# An antibody Fv against a Spirosoma lipocalin-like protein

The surface that the binder covers on this lipocalin-like protein from Spirosoma is a stretch of β-strands bordered by loops and a short helix. The strands present aromatic and aliphatic side chains, while the loops add polar and acidic groups. All structures and binding effects described here are computed predictions, and none is an experimental measurement.

Target sequence: MKKQLAFLGGFVLLLSACSSSKSPVNRTDGKAVGTAGQTNAVNGVWRFVRNVGGAATSPDRKIKLIRDKHWMFSQCDPATNITLYHHGGTYLLDGNSYAETIDYANETTGGLIGQTYRYNINVVGDTMTLTGPFNEVWARVK

Starting Fv: VH: QVQLQQSRAELARPGASVKMSCKASGYADYFNEIQWVKQRPGQALEWIGYINLNNGNTKNNQKFKDKATLTADKSSSTAYMQLSSLTSDDSAVYYCARRQMLREYWGQGTTLTVSS VL: DIVLTQSPAILSVTPGDSVSLSCRASQSVGRLFHWYQQRSHESPRLLITYARYSASGIPSRFSGNGSGTDFTLNINSVETEDFGMYFCQQNKGSVYTFGGGTKLEIK

Backbone model:
């Protein structure tokens, strides 16, 4: 059994593992394990790519940070780099049900404090898709 | 590129209803909200309300709560405003608008004339 | 509702003059305050947003300042295309409101 580690096919498995590492990160049952595994998979710095079903890549600079029950969002004007929208807070994740609450904001979005936005979240590798009040595709910044 | 295209001018009689449209194209900001604004000849601008094109949520000026009904068709990115129980005071140009960060796009306006 | 009071109602100027338009809110709007231009037979055009940021494509001769209740739009060296109506607007309140307007006209 342990000599099978010397794999005639071991290096083939490494190549297969490299290929299969493209598989969905959150391939759990989506229950309690999904919460822990999904939380790890959702952690990251995410840049906005486009709307789901939308046309080309958006020119907007939107960044979302997600880690350990917290989230933060910033959007700046691409021509001036002025941050116009900034807010964040806490999130709840249960399977693919993702709910983020705005606990703090800058003046432009201060009227949204206390609101909760509920999404279906799907993370596949370095792609996060949020569907709900907004339909968004995000890419992980590496 | 045209961001907001409004429906054509309307002529109506008192007591009727009209429904005008605002078709959005291009890219929206975080809110994706279509604002509706009334302007009578020689008068200031008056905010009617807005509708969120993503989820259909509205905020309405209480002054217009029995006058204007805001709806949307998400699949066509089109906002609608229905004005009911028309009177001559409803004769105005009606604009729609949408913010994109440091840009704001305005429709060309829809002129409503209510004639007895 | 938050009332916005613009002054003066009419500004008569010669091209090349520098002018200031005033808008006062009946209660604080912070910086949730915007300036619009409307030329004859045109839709309104955003000039200044959040009290001080120029809208995209607006000439640098337009600037805004203020916070809370007192706001100013400045136009350095008025050009002939600048004549028309100017409105202030706030979106802090539950009802968004506009000022009554200042007409900028050629002297």
């Amino acid at each position: 059994m342990k000599k099978q580690l010397a794999f005639l096919g071991g290096f083939v498995l490494l190549l297969s593992a490299c290929s299969s590492s493209k598989s969905p990160v959150n391939r759990t049952d989506g229950k309690a394990v999904g919460t822990a595994g999904q939380t790890n998979a959702v952690n990251g710095v995410w840049r906005f790519v486009r709307n789901v079903g939308g046309a080309a890549t958006s020119p907007d600079r939107k960044i979302k940070l997600i880690r350990d029950k917290h989230w933060m969002f910033s959007q700046c004007d691409p021509a001036t780099n002025i941050t116009l929208y900034h807010h964040g807070g806490t999130y709840l994740l249960d399977g693919n049900s993702y709910a983020e609450t705005i606990d703090y904001a800058n003046e432009t979005t201060g009227g949204l404090i206390g609101q909760t936005y509920r999404y279906n979240i799907n993370v596949v590798g370095d792609t996060m898709t949020l569907t709900g009040p907004f339909n968004e595709v995000w890419a992980r910044v590496k | 590129q045209v961001q907001l295209q409004q429906s054509r001018a309307e002529l109506a009689r008192p007591g009727a209803s009209v429904k005008m449209s605002c078709k959005a194209s291009g890219y929206a900001d975080y809110f994706n909200e279509i604002q509706w604004v009334k302007q009578r000849p020689g008068q200031a601008l008056e905010w009617i309300g807005y509708i969120n094109l993503n989820n259909g949520n509205t905020k309405n000026n209480q002054k217009f709560k029995d006058k204007a009904t805001l709806t949307a068709d998400k699949s066509s990115s089109t906002a609608y405003m229905q004005l009911s129980s028309l009177t001559s005071d409803d004769s105005a140009v009606y604009y729609c608008a949408r913010r994109q960060m440091l840009r704001e796009y305005w429709g060309q306006g829809t002129t409503l004339t209510v004639s007895s | 509702d938050i009332v916005l009071t613009q002054s003066p109602a009419i500004l008569s100027v010669t091209p090349g003059d520098s002018v200031s338009l005033s808008c006062r809110a009946s209660q604080s709007v912070g910086r949730l305050f915007h300036w619009y231009q409307q030329r004859s037979h045109e839709s309104p055009r955003l000039l200044i947003t959040y009290a001080r940021y120029s809208a995209s494509g607006i000439p640098s001769r337009f600037s805004g300042n203020g916070s809370g209740t007192d706001f100013t739009l400045n136009i350095n060296s008025v050009e002939t295309e600048d004549f028309g109506m100017y409105f202030c607007q706030q979106n802090k309140g539950s009802v968004y409101t506009f000022g009554g307007g200042t007409k900028l006209e050629i002297k």

Residues are numbered sequentially along each chain, rather than by an antibody convention. Binder residues are marked heavy-chain or light-chain, and each design is built on, and compared with, the best design so far.

## The patch around Ile82 and Leu84

The first design carries light-chain Y53N, in CDR-L2, where the tyrosine lies against the target's Ile82 and Leu84. This mutation is expected to hurt binding. The variant cannot be placed on the target with confidence, so its contacts are unknown, but a short polar amide is probably a poor substitute for a ring covering aliphatic side chains. The starting design is kept.

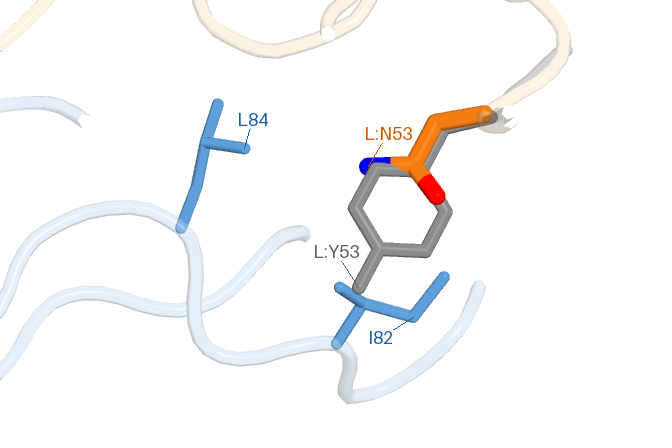
Light-chain Y53N, laid onto the earlier pose beside target Ile82 and Leu84, with the old side chain in gray, the new one in orange and the target's residues in blue. In every panel, a dashed line is a polar contact in that particular model; the description keeps to bonds found in a majority of the models.

The next design combines light-chain R31Y/Y53W. Light-chain Arg31, in CDR-L1, rests on the target's Glu107 and forms both a salt bridge and a backbone hydrogen bond with it, while light-chain Tyr53 covers Ile82 and Leu84. The pair is expected to hurt badly, and no reliable binding geometry emerges. Tyrosine cannot supply the salt bridge and tryptophan may be too bulky for its patch, but the two effects cannot be separated.

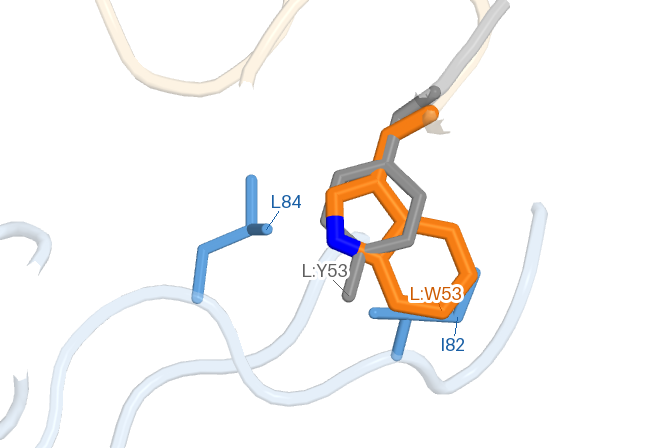
Light-chain Y53W with target Ile82 and Leu84.

Heavy-chain L102G/light-chain Y50F alters two neighbors of the target's Leu84. Heavy-chain Leu102, in CDR-H3, also touches Asp77, and light-chain Tyr50, in CDR-L2, also touches Thr108. Together the mutations are expected to hurt a great deal, and the orientation of the Fv becomes uncertain. Glycine removes a whole side chain and may loosen the loop, which seems a larger disturbance than losing a hydroxyl, although neither mutation is tested alone.

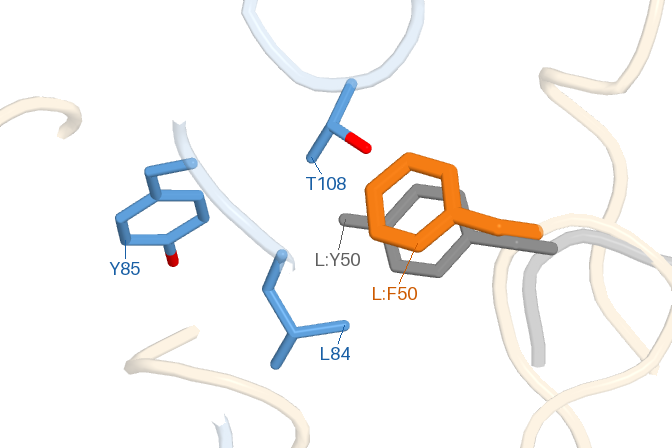
Light-chain Y50F with target Leu84, Tyr85 and Thr108.

Light-chain Y53D puts an acid in place of the ring that meets the target's Ile82 and Leu84. It is expected to hurt severely, more than asparagine does, again without a trustworthy model of the complex. Aspartate presumably gives up the same hydrophobic cover and adds the cost of holding a charge against nonpolar side chains. The starting design remains the best so far.

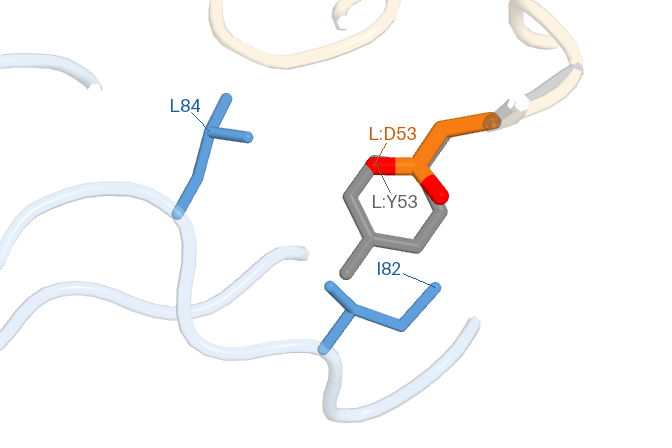
Light-chain Y53D, superimposed on the earlier pose, with target Ile82 and Leu84.

## The heavy chain around Tyr85 and Asp77

Heavy-chain F31N/M101R changes residues in CDR-H1 and CDR-H3. Heavy-chain Phe31 sits against the target's Tyr85, Thr109 and Leu112, and heavy-chain Met101 extends across Gln75, Cys76, Asp77, Leu84 and Tyr85. This design is expected to hurt greatly and is set aside. Its placement is unresolved, but replacing both nonpolar side chains with polar or charged ones plausibly disrupts the packing around Tyr85. Either mutation, or both, could be responsible.

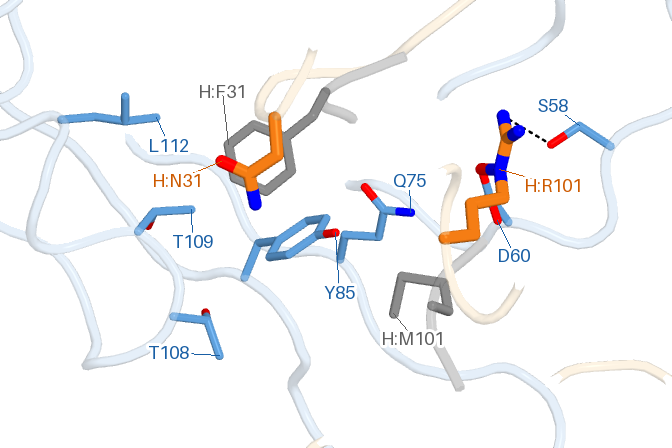
Heavy-chain F31N/M101R among target residues including Asp60, Gln75, Tyr85, Thr109 and Leu112.

In heavy-chain N55D/L102R, the CDR-H2 asparagine being replaced has no consistent contact with the target, whereas the leucine lies against the target's Asp77 and Leu84. The combination is expected to help, and it becomes the best design so far. Heavy-chain Arg102 retains both contacts and adds a salt bridge to Asp77, while heavy-chain Asp55 still has no regular partner. Arginine suits a spot where an acid adjoins a leucine, since its aliphatic stem can pack while its tip pairs with the charge.

That salt bridge is a plausible source of the gain, but the mutations arrive together and the Fv also shifts on the target. Heavy-chain Tyr30 now reaches the target's Tyr117, heavy-chain Met101 reaches Asp60, and heavy-chain Asp29 comes close to the like charge of Asp60. Light-chain Arg31 loses its salt bridge to Glu107.

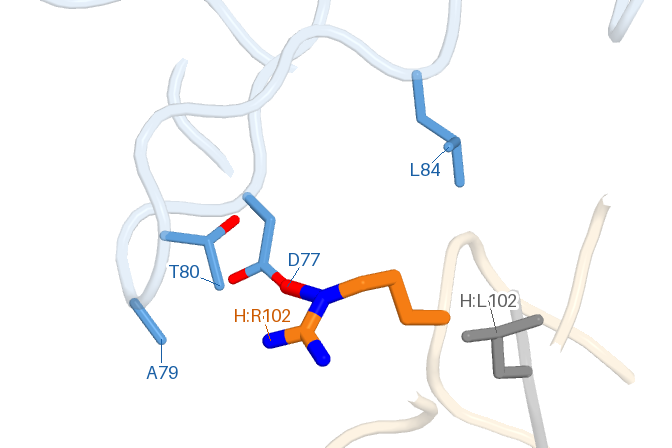
Heavy-chain L102R with target Asp77, Ala79, Thr80 and Leu84.

## The loop bearing Pro59 and Asp60

With N55D/L102R in place, heavy-chain Y27R replaces a CDR-H1 ring that lies along the target's Thr57, Ser58 and Pro59. The mutation is expected to hurt substantially, and the model no longer settles on a binding position. Aromatic rings pack well against proline, and a flexible, charged side chain probably cannot offer this loop the same broad face.

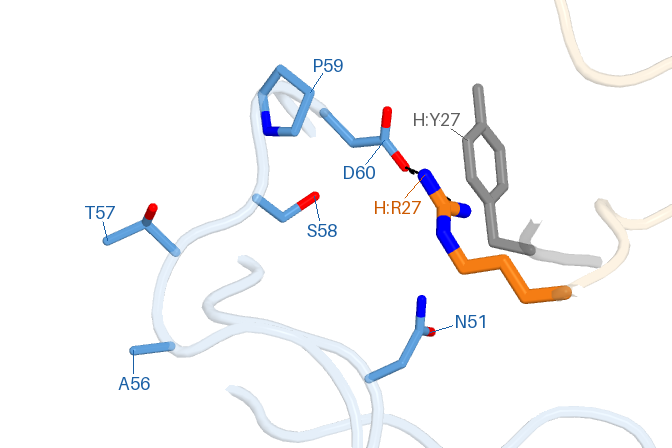
Heavy-chain Y27R beside target Asn51 and the loop from Ala56 to Asp60.

Heavy-chain D29S removes the CDR-H1 carboxylate whose only notable interaction at this stage is its proximity to the target's Asp60. Serine here is expected to hurt heavily, with no dependable structure to inspect. The contacts do not explain this, since relieving a repulsion should be favorable. The aspartate may help to shape its own loop, but that is conjecture.

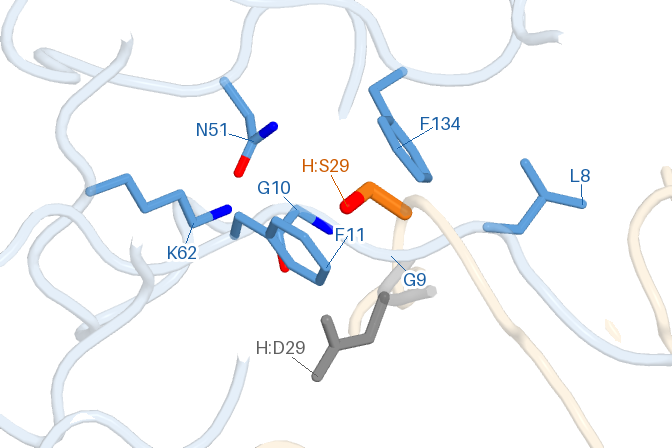
Heavy-chain D29S, overlaid on the earlier pose, with target residues including Asn51, Lys62 and Phe134.

Another design pairs heavy-chain Y27F/light-chain L32Q. The tyrosine covers the target's Thr57, Ser58 and Pro59, and the leucine, in CDR-L1, rests against Glu107. These mutations are expected to hurt by a wide margin, leaving the arrangement of the complex in doubt. Phenylalanine preserves the ring, so the cause may be the missing hydroxyl, the more polar light-chain residue, or both.

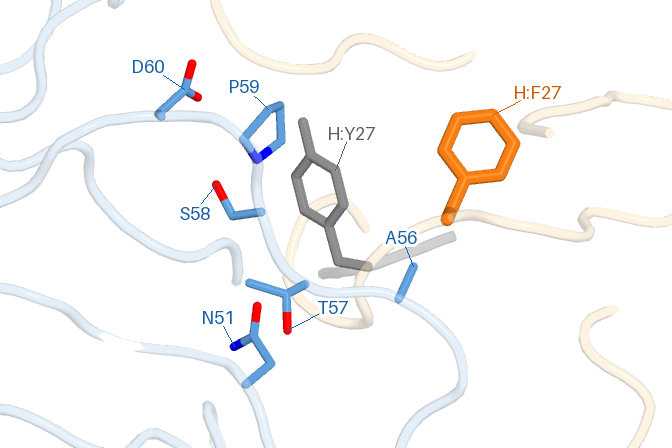
Heavy-chain Y27F, placed on the earlier pose, with target Asn51 and Ala56 through Asp60.

Heavy-chain R103W changes a CDR-H3 arginine that leans on the target's Pro59 and forms a salt bridge with Asp60. It is expected to hurt sharply, and no convincing complex is obtained. Tryptophan could in principle cover the proline, but it cannot balance the acid, a loss that may matter more with heavy-chain Asp29 also nearby. The N55D/L102R design is retained.

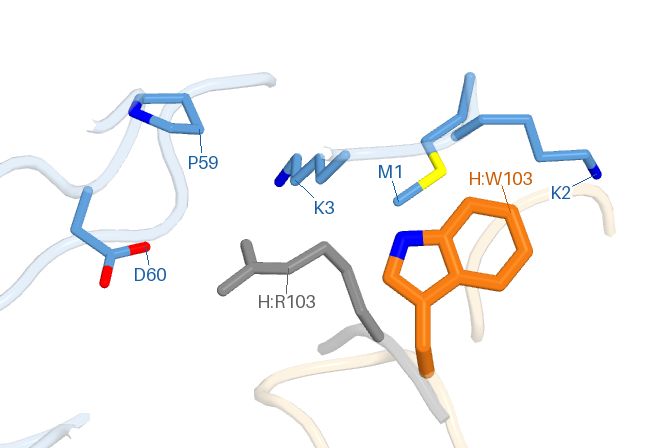
Heavy-chain R103W with target Pro59, Asp60 and the N-terminal Met1, Lys2 and Lys3.

## The segment from Glu107 to Leu112

Light-chain R31I replaces an arginine that, since the Fv shifted, holds the target's Glu107 only through a backbone hydrogen bond. Isoleucine is expected to help, and it is carried forward. The hydrogen bond survives and the new side chain packs against Glu107, although neighboring light-chain Leu32 loses its contact there. With the salt bridge already gone, a compact nonpolar group probably makes better use of the position than a long, mobile, charged one.

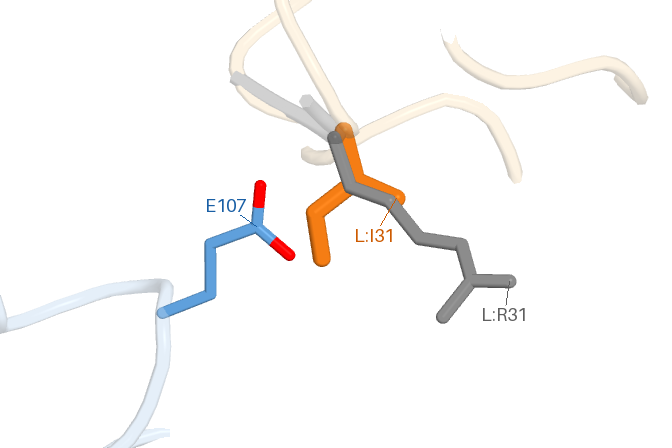
Light-chain R31I with target Glu107.

Heavy-chain F31L substitutes an aliphatic side chain for the ring that meets the target's Tyr85, Thr109 and Leu112. This mutation is expected to help greatly, giving a new best design so far. Leucine keeps the same partners, and the differences appear next door. Heavy-chain Asp29 gains a salt bridge to the target's Lys62. Heavy-chain Tyr30 gains a hydrogen bond to Lys64 and packing against Trp71, while giving up its hydrogen bond to His87 and its contact with Leu112. The smaller side chain seems to preserve the hydrophobic contact while letting CDR-H1 settle more favorably against the strands.

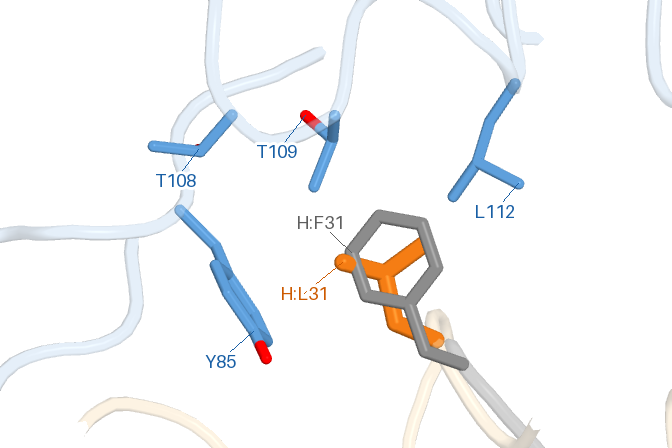
Heavy-chain F31L with target Tyr85, Thr108, Thr109 and Leu112.

## The edges near Phe134 and Asn51

Heavy-chain N54I/light-chain G30H alters opposite sides of the interface. The asparagine, in CDR-H2, lies against the target's Phe134, and the glycine, in CDR-L1, only grazes Glu107. The pair is expected to hurt considerably, and how it would sit on the target is unclear. Isoleucine looks a reasonable partner for phenylalanine, so the contacts offer little explanation. Asparagine and glycine both tolerate unusual backbone angles, and replacing either might strain a loop.

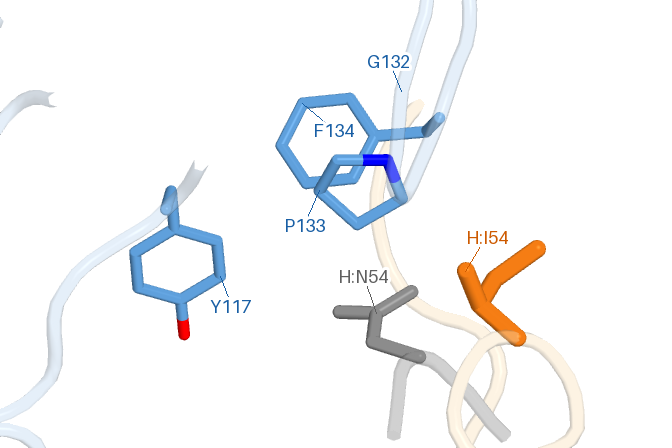
Heavy-chain N54I, mapped onto the earlier pose, with target Tyr117, Gly132, Pro133 and Phe134.

Heavy-chain Y27M replaces the tyrosine, which by now touches the target's Asn51 and the run from Ala56 to Pro59. Methionine is expected to hurt markedly and is not adopted. It keeps Asn51, Thr57 and Ser58 and reaches Phe48, but loses Ala56 and Pro59, while heavy-chain Tyr30 loses a backbone hydrogen bond to the target's Tyr117. As with arginine, a flexible side chain appears unable to replace the ring along this loop.

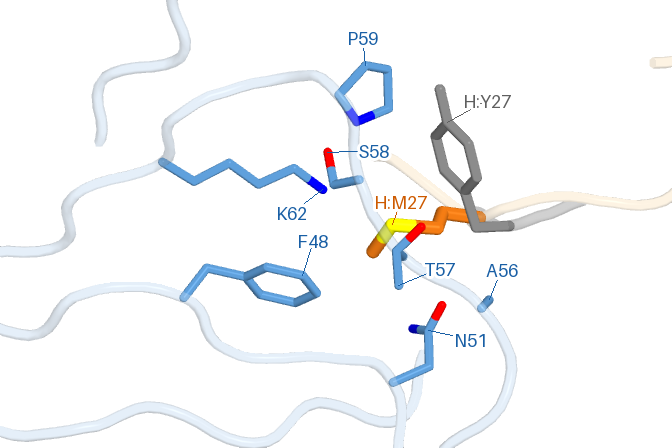
Heavy-chain Y27M with target Phe48, Asn51, Ala56 through Pro59, and Lys62.

## The interface as a whole

The best design overall carries heavy-chain F31L/N55D/L102R and light-chain R31I. Its interface is modelled with confidence, and it is predicted to bind far better than the starting Fv.

Final Fv: VH: QVQLQQSRAELARPGASVKMSCKASGYADYLNEIQWVKQRPGQALEWIGYINLNDGNTKNNQKFKDKATLTADKSSSTAYMQLSSLTSDDSAVYYCARRQMRREYWGQGTTLTVSS VL: DIVLTQSPAILSVTPGDSVSLSCRASQSVGILFHWYQQRSHESPRLLITYARYSASGIPSRFSGNGSGTDFTLNINSVETEDFGMYFCQQNKGSVYTFGGGTKLEIK

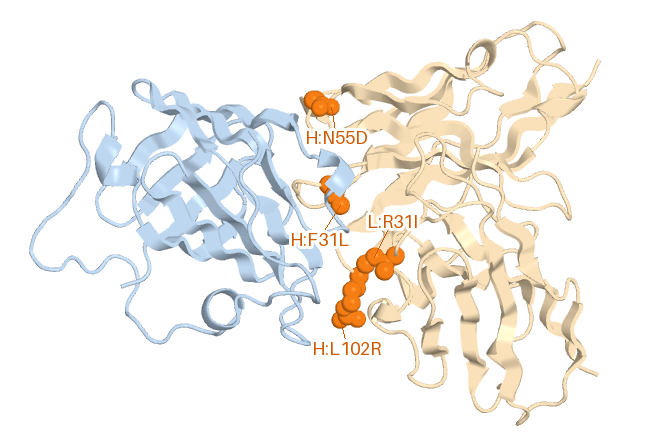
The final complex, with the target in pale blue, the binder in pale orange and the side chains that differ from the start as orange spheres.

The predictions favor a nonpolar center ringed by matched charges. Heavy-chain Tyr30 lies among the target's Trp71, Phe73, His87, Tyr117 and Phe134 and hydrogen-bonds to Lys64 and Glu100, although it is never itself varied. Around the target's Tyr85, the favored design has heavy-chain Met101 and a leucine rather than a phenylalanine at heavy-chain position 31. The target's Asp77 and Asp60 pair with heavy-chain Arg102 and Arg103, and its Lys62 with heavy-chain Asp29. At the edges, tyrosine is preferred at heavy-chain position 27 against the Pro59 loop and at light-chain position 53 against Ile82 and Leu84. Once its salt bridge to Glu107 is absent, light-chain position 31 does better with isoleucine than arginine.

The predictions argue against flexible replacements for heavy-chain Tyr27, small polar or acidic residues at light-chain position 53, and trading away the charge of heavy-chain Asp29 or Arg103. Mutations that fare poorly only in pairs warrant caution, but their individual effects remain unknown.